Interviewer: The target is a DUF4402 domain-containing protein, possibly just one domain of it, and the binder is a 94-residue minibinder. Here are the sequences.
Target: MSFIDFVFTEGQKITATIMGQLDGNLDAIAEGAESSPRIPRPLGWVQFCGYSGNNERGVYANPQGIVSSLTVSGVADYTITFTNPMSDTNYGCANAMRSNAPIGDVSVRACNASTLTTTTARFRMYAANASASGAEDADFIYAVFYQY
Starting binder: GLRELSATLKVTRDDPSKNLRVTLNLNLKEKGTDTEIFPVKTKIVPAGATEVSFSASLDLDDDKDYELKAIVKRVLDEDGKEVTINEELTAKIN

Predicted structure:
């Protein structure tokens, strides 16, 4: 699907060809065709658990199929592998975490997308307060990926 | 090297009239470490069907041994509601 930038003139006849191409432009924009104006949108999102305390580890939601696997390498060391490689490393990754404590987790944790490659994204989590040292698991990670 | 993982899910359910969306993890535990790998696949089990197969290809370290266990993570109906199934799973590394 390709995008064609129309220039209309006053008095121009509206034809089926013109209307068909306008419809095609809408499809090109929605599909992110190379020649179309770019609209930033998420590629997809994933929910996974790398901590075996409260829940089984694994990928729980992957509705756009952007993730082919999760690798848990140790405490708070989680890597996802993309189903299709990203075209470069200039993609967006937003994430959130759910505490591995049921209520009132007093330690502050930071989730860091520490290494992003065209095929993988690695997540690390650390206690973020002055008295904490080292990696701390989260119960769930939620990640959204964008490529513009 | 590249390895093929496969699993077969047999499904028994009270109401077979709707499609199901099944999310399955093919859990690989690397022997001797805390490393686990979770290939993920989602498939539709059509209405009336009692079996579905899953496969995944994964680049595994030829020098390491892995244990494979397939786990159903979610089963949803056409409306996105969770459904309980009676399941039997087999899985292997080819």
């Amino acid at each position: 699907m390709s995008f064609i930038d129309f220039v209309f003139t006053e008095g121009q006849k509206i034809t089926a060809t013109i209307m068909g191409q306008l419809d095609g432009n809408l499809d090109a924009i929605a599909e992110g065709a190379e020649s179309s104006p770019r609209i930033p949108r998420p590629l997809g999102w994933v929910q996974f658990c790398g901590y075996s305390g409260n829940n089984e580890r694994g990928v729980y939601a992957n509705p756009q199929g952007i993730v082919s696997s999760l690798t848990v390498s140790g405490v708070a060391d989680y890597t996802i592998t993309f189903t299709n490689p990203m075209s470069d490393t200039n993609y967006g990754c937003a994430n959130a975490m759910r505490s591995n404590a049921p209520i009132g987790d007093v330690s502050v944790r930071a989730c860091n997308a520490s290494t992003l490659t065209t095929t993988t994204a690695r997540f690390r989590m650390y206690a973020a307060n002055a008295s904490a040292s080292g990696a701390e698991d989260a119960d769930f990670i939620y990640a959204v990926f964008y490529q513009y | 090297g590249l390895r093929e993982l496969s699993a077969t899910l047999k499904v028994t359910r009270d109401d077979p009239s709707k499609n199901l969306r099944v999310t399955l993890n093919l859990n690989l535990k690397e022997k001797g470490t805390d490393t686990e790998i979770f290939p993920v696949k989602t498939k539709i089990v059509p209405a009336g069907a009692t079996e579905v197969s899953f496969s995944a290809s994964l680049d595994l370290d030829d020098d390491k041994d892995y244990e494979l266990k397939a786990i159903v993570k979610r089963v949803l109906d056409e409306d996105g509601k969770e459904v309980t199934i009676n399941e039997e799973l087999t899985a292997k590394i080819n």
How does the starting design sit?

Designer: It lays strands 2, 3 and 5 against two target strands, one around G58 to A61 and the other from V67 to G74. On the binder's strand 3, E36, F38 and V40 pair backbone to backbone with target V72, L70 and S68. Around that pairing, binder E36 forms a salt bridge with target R57, and F38 packs on R57, G58, L70 and V72. Binder N25, on strand 2, uses its side chain to H-bond to the backbone of V59, while K73, on strand 5, pairs with E56 and packs on Y60. All of this is modelled: the structures are computed, and so are the binding effects, which rest on how a model rates each interface. Nothing here is measured.

Interviewer: The first mutant is T23L, on strand 2. What does the old residue do?

Designer: T23 makes no steady contact with the target, though Y60 is close by. The change brings a large predicted gain, and T23L becomes the parent. L23 now packs on target Y60, while N25 also packs on V59 and K73 gains an H-bond to Y60. A likely reason is that a larger, greasier side chain suits the aromatic face of Y60 better than a small polar one.

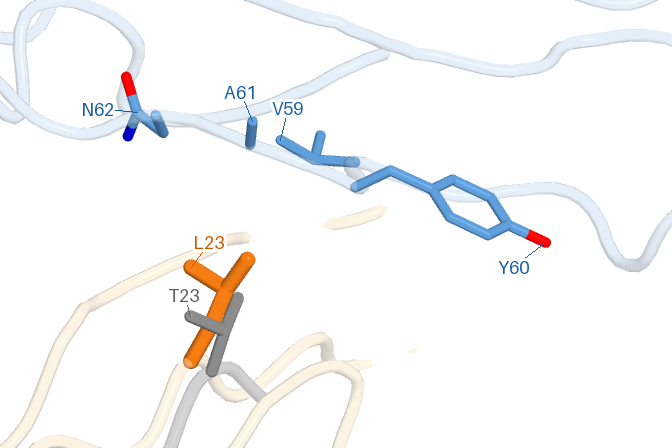
Binder T23L, old side chain in gray and new in orange, with target V59, Y60, A61 and N62 in blue. Here and below, any dashes link polar atoms that lie close in one sampled model; some don't hold up in repeat predictions, and the text doesn't count them.

Interviewer: Next is L23M/F38L, which touches that new leucine and the phenylalanine on strand 3.

Designer: In the parent, L23 packs on Y60, and F38 packs on R57, G58 and L70. The double mutant is predicted to bind more weakly than the parent, which stays in place. M23 still packs on Y60, but L38 reaches only R57 and L70. D34 gains a salt bridge with R57, while K73 loses its salt bridge with E56. The smaller side chain at 38 may cover the target less well, but the pair can't say which change costs more.

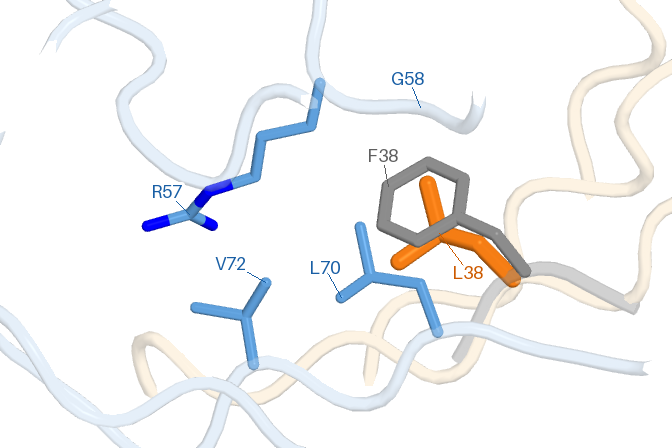
Binder F38L beside target R57, G58, L70 and V72.

Interviewer: Then N25E/F38I. What is at stake there?

Designer: N25 is the residue whose side chain H-bonds to the backbone of V59, and F38 is the same packing residue as before. The calculation strongly disfavors this mutant, so the parent holds. E25 keeps the H-bond to V59 and packs on G58, and I38 still packs on R57 and L70. Elsewhere, though, L23 no longer packs on Y60, and V40 loses its contacts with V67 and S68. That lost greasy contact may explain the drop, but the two changes aren't separated here.

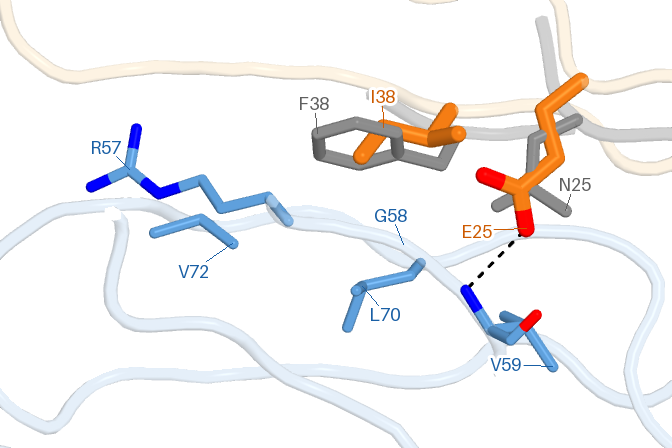
Binder F38I and N25E with target R57, G58, V59, L70 and V72.

Interviewer: The next mutant, L23F/F38Y, puts an aromatic residue at both positions.

Designer: It replaces the leucine that packs on Y60 and the phenylalanine that packs on R57, G58 and L70. The predicted loss is large, and the parent remains. The model doesn't settle on a placement it trusts, so there are no new contacts to read. Size at 23 or the added hydroxyl at 38 could be at fault, but nothing here tells them apart.

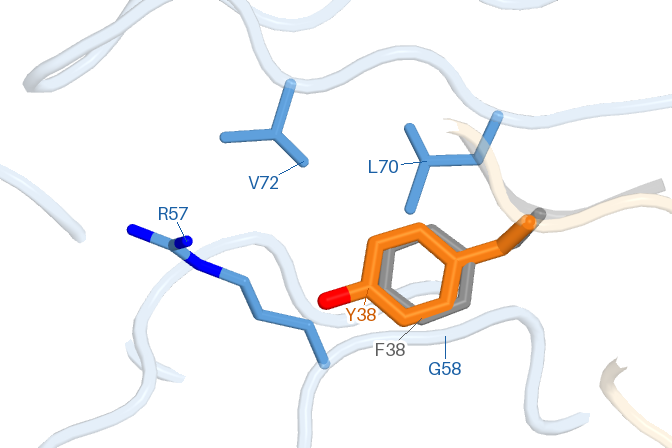
Binder F38Y near target R57, G58, L70 and V72.

Interviewer: What about L23Q, a single change?

Designer: It swaps the leucine on Y60 for a polar side chain of fairly similar size. It is predicted to impair binding badly, and the parent is kept. Q23 does find a partner, since its side chain H-bonds to the backbone of V59, and D34 gains a salt bridge with R57. What disappears is the packing on Y60. The inference is that a new H-bond doesn't make up for losing a greasy side chain here.

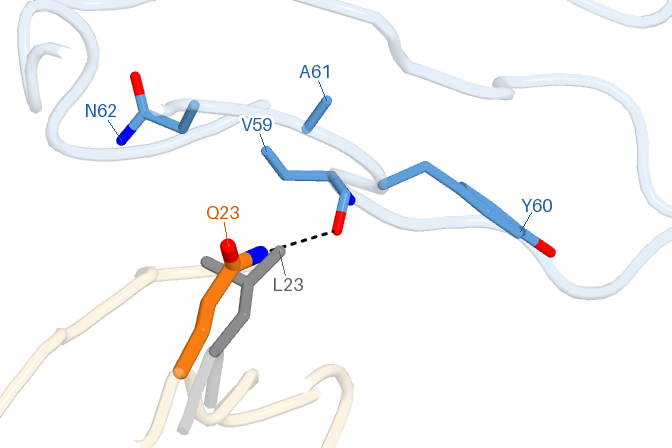
Binder L23Q with target V59, Y60, A61 and N62.

Interviewer: And L23S, at the same position?

Designer: Here the leucine on Y60 becomes a small polar residue. Binding is again predicted to be far weaker than the parent's, so nothing carries forward. The model gives no placement of S23 that it trusts, so the contacts can't explain the result. It does fit the idea that position 23 needs greasy bulk.

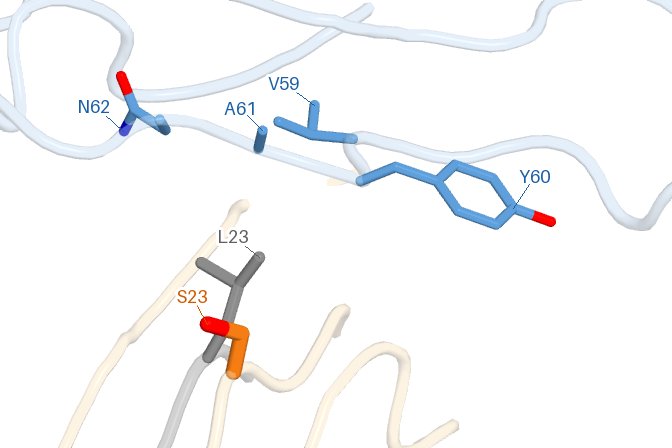
Binder L23S with target V59, Y60, A61 and N62.

Interviewer: Now E36W/F38S, two neighbors on the same face of strand 3.

Designer: In the parent, E36 holds a salt bridge with R57, and F38 packs on R57, G58 and L70. The calculation disfavors this mutant by a wide margin, and the parent stands. Both residues keep their backbone pairing with the target strand, and W36 packs on R57. But the salt bridge is gone, and S38 has no side-chain packing left. Losing a charge partner and a greasy contact together probably hurts, though the share of each is unknown.

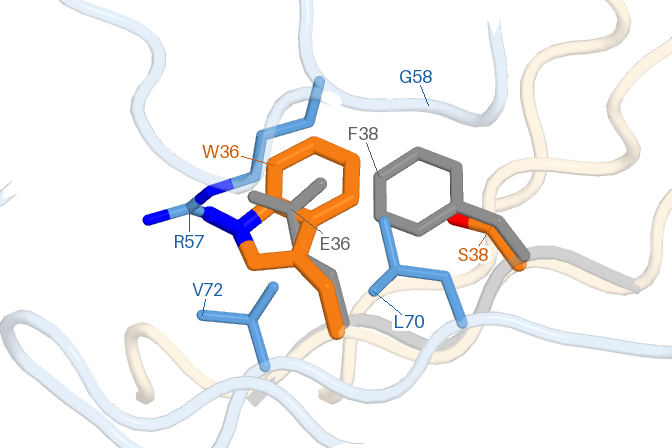
Binder F38S and E36W with target R57, G58, L70 and V72.

Interviewer: F38I comes back next, this time as F38I/K43E.

Designer: F38 is the packing residue again, while K43, further along strand 3, has no steady target contact. This mutant is predicted to bind more tightly, a plain gain, and it becomes the new parent. I38 packs on R57, G58 and L70, just as F38 does. N27 now H-bonds through its side chain to the backbone of R57, and D34 forms a salt bridge with R57, while K73 loses its salt bridge with E56. Isoleucine evidently can keep the greasy contact, but E43 touches nothing, and the credit can't be divided between the two.

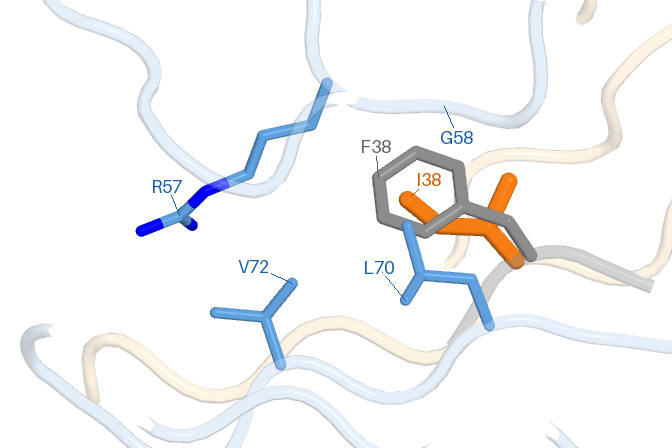
Binder F38I with target R57, G58, L70 and V72.

Interviewer: K73E reverses a charge on strand 5. What is K73 doing in the new parent?

Designer: It H-bonds to target Y60 and packs on it. The change is predicted to impair binding, clearly though not drastically, so the parent stays. E73 still packs on Y60 but loses the H-bond, and E36 now packs on R57. Target E56 is also in this neighborhood, so a negative charge is probably less welcome than a positive one.

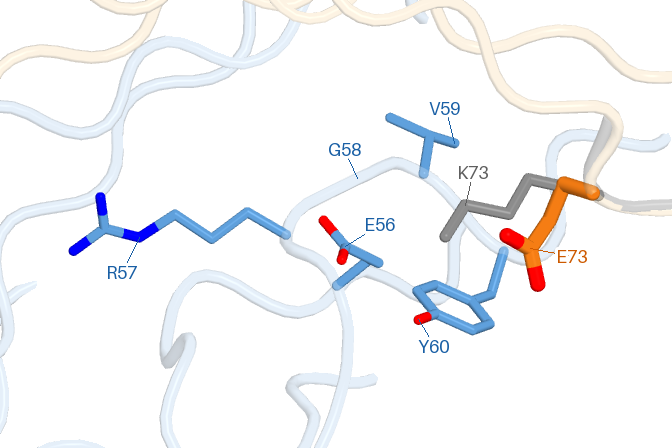
Binder K73E with target E56, R57, G58, V59 and Y60.

Interviewer: Then N27E/D34Q, one change on strand 2 and one in a loop.

Designer: Both old residues deal with R57: N27 H-bonds to its backbone, and D34 forms a salt bridge with its side chain. The mutant takes a large predicted loss, and the parent is unchanged. E27 sits close to E56, which carries the same charge, and Q34 keeps only a marginal contact with R57 and V72. The likely reason is charge, with repulsion at one position and a lost attraction at the other, but the two come as a pair.

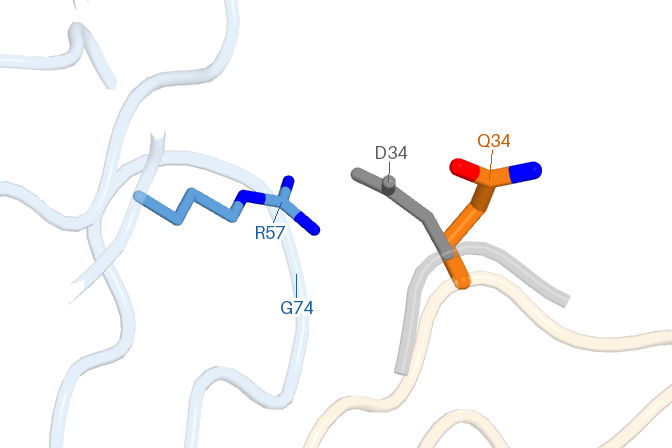
Binder D34Q with target R57 and G74.

Interviewer: L89V is on strand 6. Does that residue reach the target?

Designer: No, L89 has no steady target contact. The calculation sees practically no difference, so the parent is kept. V89 doesn't touch the target either, which fits a small greasy-for-greasy swap away from the interface.

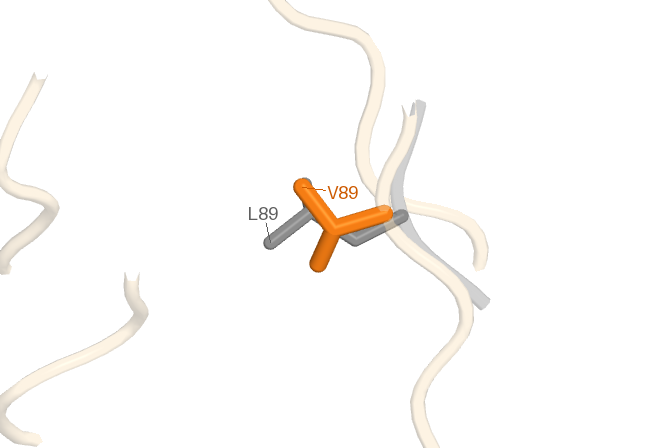
Binder L89V, with no target residue close enough to be drawn.

Interviewer: E78D/N94S pairs a loop residue with one near the end of strand 6.

Designer: Neither E78 nor N94 contacts the target. Predicted binding is level with the parent's, which stays. The new residues make no contact either, and D78 keeps the negative charge of E78.

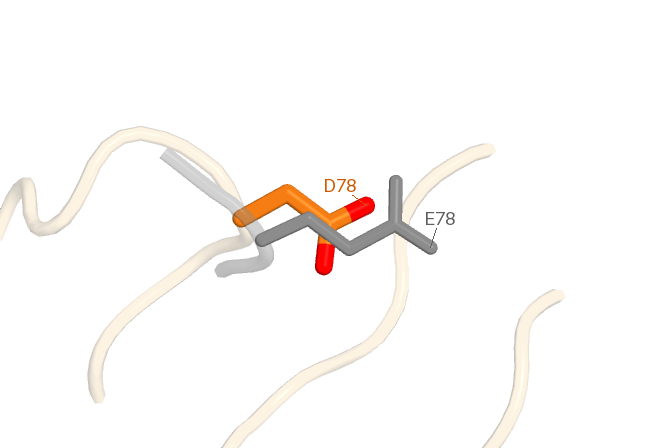
Binder E78D, with no target residue close enough to be drawn.

Interviewer: L26F goes back to strand 2, between N25 and N27.

Designer: Those two neighbors touch the target, but L26 itself doesn't. The mutant is predicted to bind about as well as the parent, so it isn't carried forward. F26 stays off the target, and K73 picks up an H-bond to the backbone of E56. That extra bond brings no visible benefit.

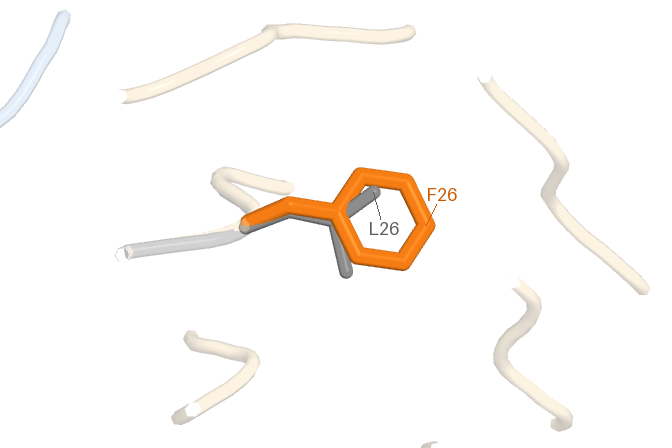
Binder L26F, with no target residue close enough to be drawn.

Interviewer: And L26F/S57T, which adds a change on strand 4?

Designer: S57 has no steady target contact, just like L26. No real shift is predicted, and the parent remains. Both new side chains are larger than the old ones, yet neither reaches the target.

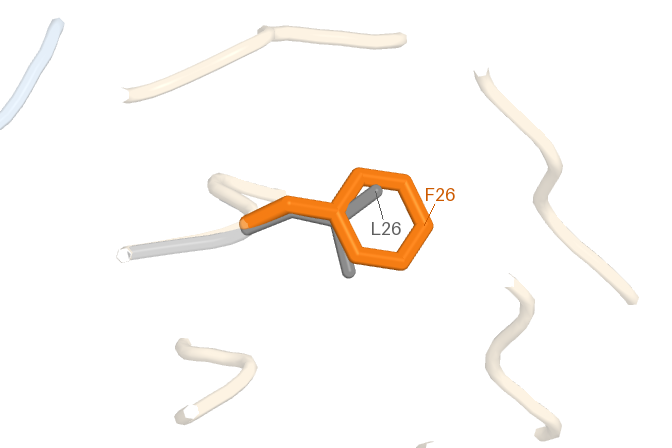
Binder L26F, shown from the L26F/S57T mutant, with no target residue close enough to be drawn.

Interviewer: What does S57T do alone?

Designer: It trades one small hydroxyl residue for another, away from the target. The prediction is essentially flat, and the parent holds. T57 makes no target contact, so there is little at the interface to alter.

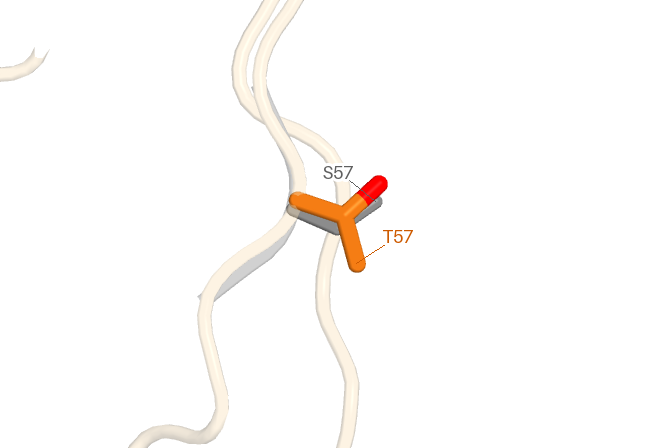
Binder S57T, with no target residue close enough to be drawn.

Interviewer: L28V is on strand 2 as well.

Designer: L28, like L26, has no steady contact with the target. Predicted binding barely moves, and the parent stays. V28 is also greasy and also makes no contact.

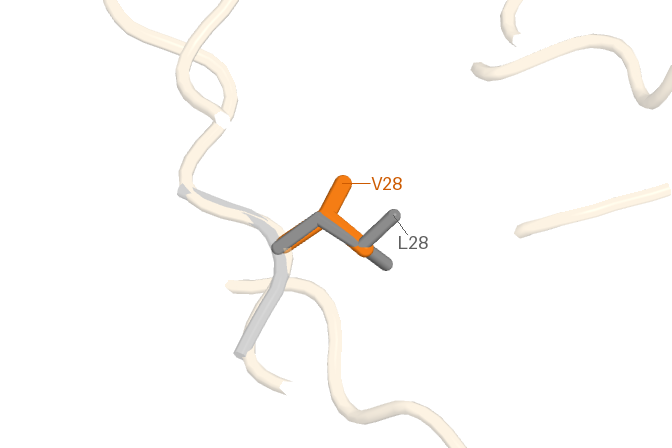
Binder L28V, with no target residue close enough to be drawn.

Interviewer: Now N25F/E36Q, back at the interface.

Designer: In the parent, N25 packs on G58 and V59 and H-bonds to the backbone of V59, while E36 holds its salt bridge with R57. The predicted loss is large, and the parent is kept. F25 spreads over E56, R57, G58, V59 and Y60, and Q36 H-bonds to R57. Gone are N25's H-bond, E36's salt bridge and K73's H-bond to Y60. More packing evidently doesn't make up for those polar losses, though the pair hides which one matters most.

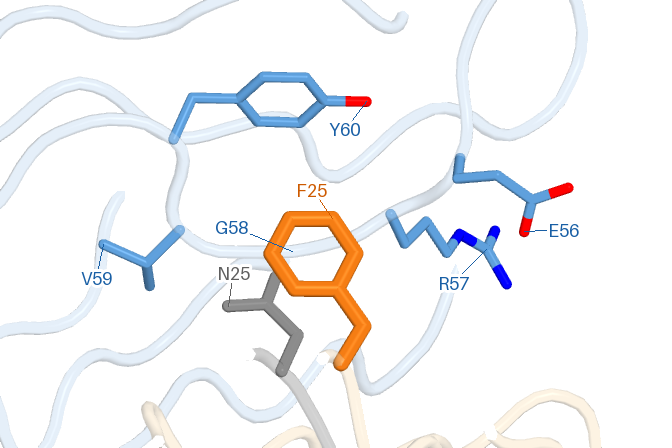
Binder N25F with target E56, R57, G58, V59 and Y60.

Interviewer: So which design comes out best overall?

Designer: The parent that carries T23L, F38I and K43E. It is predicted to bind far more tightly than the starting design.
Best design: GLRELSATLKVTRDDPSKNLRVLLNLNLKEKGTDTEIIPVKTEIVPAGATEVSFSASLDLDDDKDYELKAIVKRVLDEDGKEVTINEELTAKIN

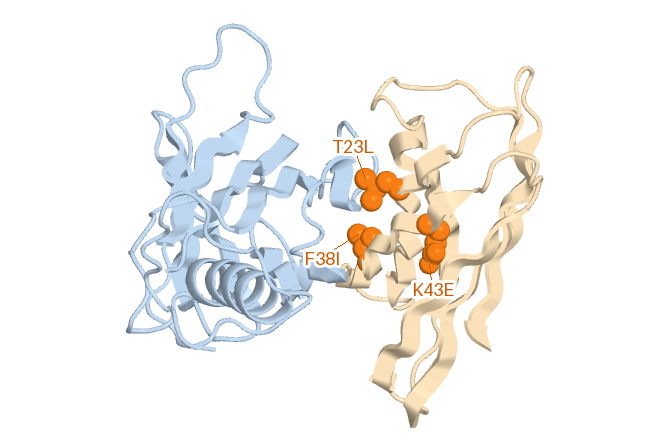
The whole complex, target in pale blue and binder in pale orange, with the side chains that differ from the start as orange spheres.

Interviewer: What does this target want from a binder?

Designer: The predictions favor a strand that pairs with target S68, L70 and V72, with selective side chains around it. Position 23 wants greasy bulk near Y60. Leucine is favored, and glutamine and serine each fail alone. Methionine and phenylalanine appear only in losing pairs, so they are less settled. One caution is that L23's packing on Y60 isn't among the confident contacts of the best model.

Position 38 also wants a greasy side chain, and isoleucine does well beside K43E but not beside N25E. Leucine, tyrosine and serine there all come in losing pairs.

R57 favors negative partners, E36 and D34, and E56 favors positive ones, such as K69. Position 73 is better as lysine than as glutamate. Asparagine at 25 and 27 reaches the target's backbone, and every replacement tried there sits in a losing pair.

What to avoid, then, is polar residues at 23, negative charge near E56, and giving up the partners of R57. Changes at 26, 28, 57, 78, 89 and 94, away from the target, make little predicted difference.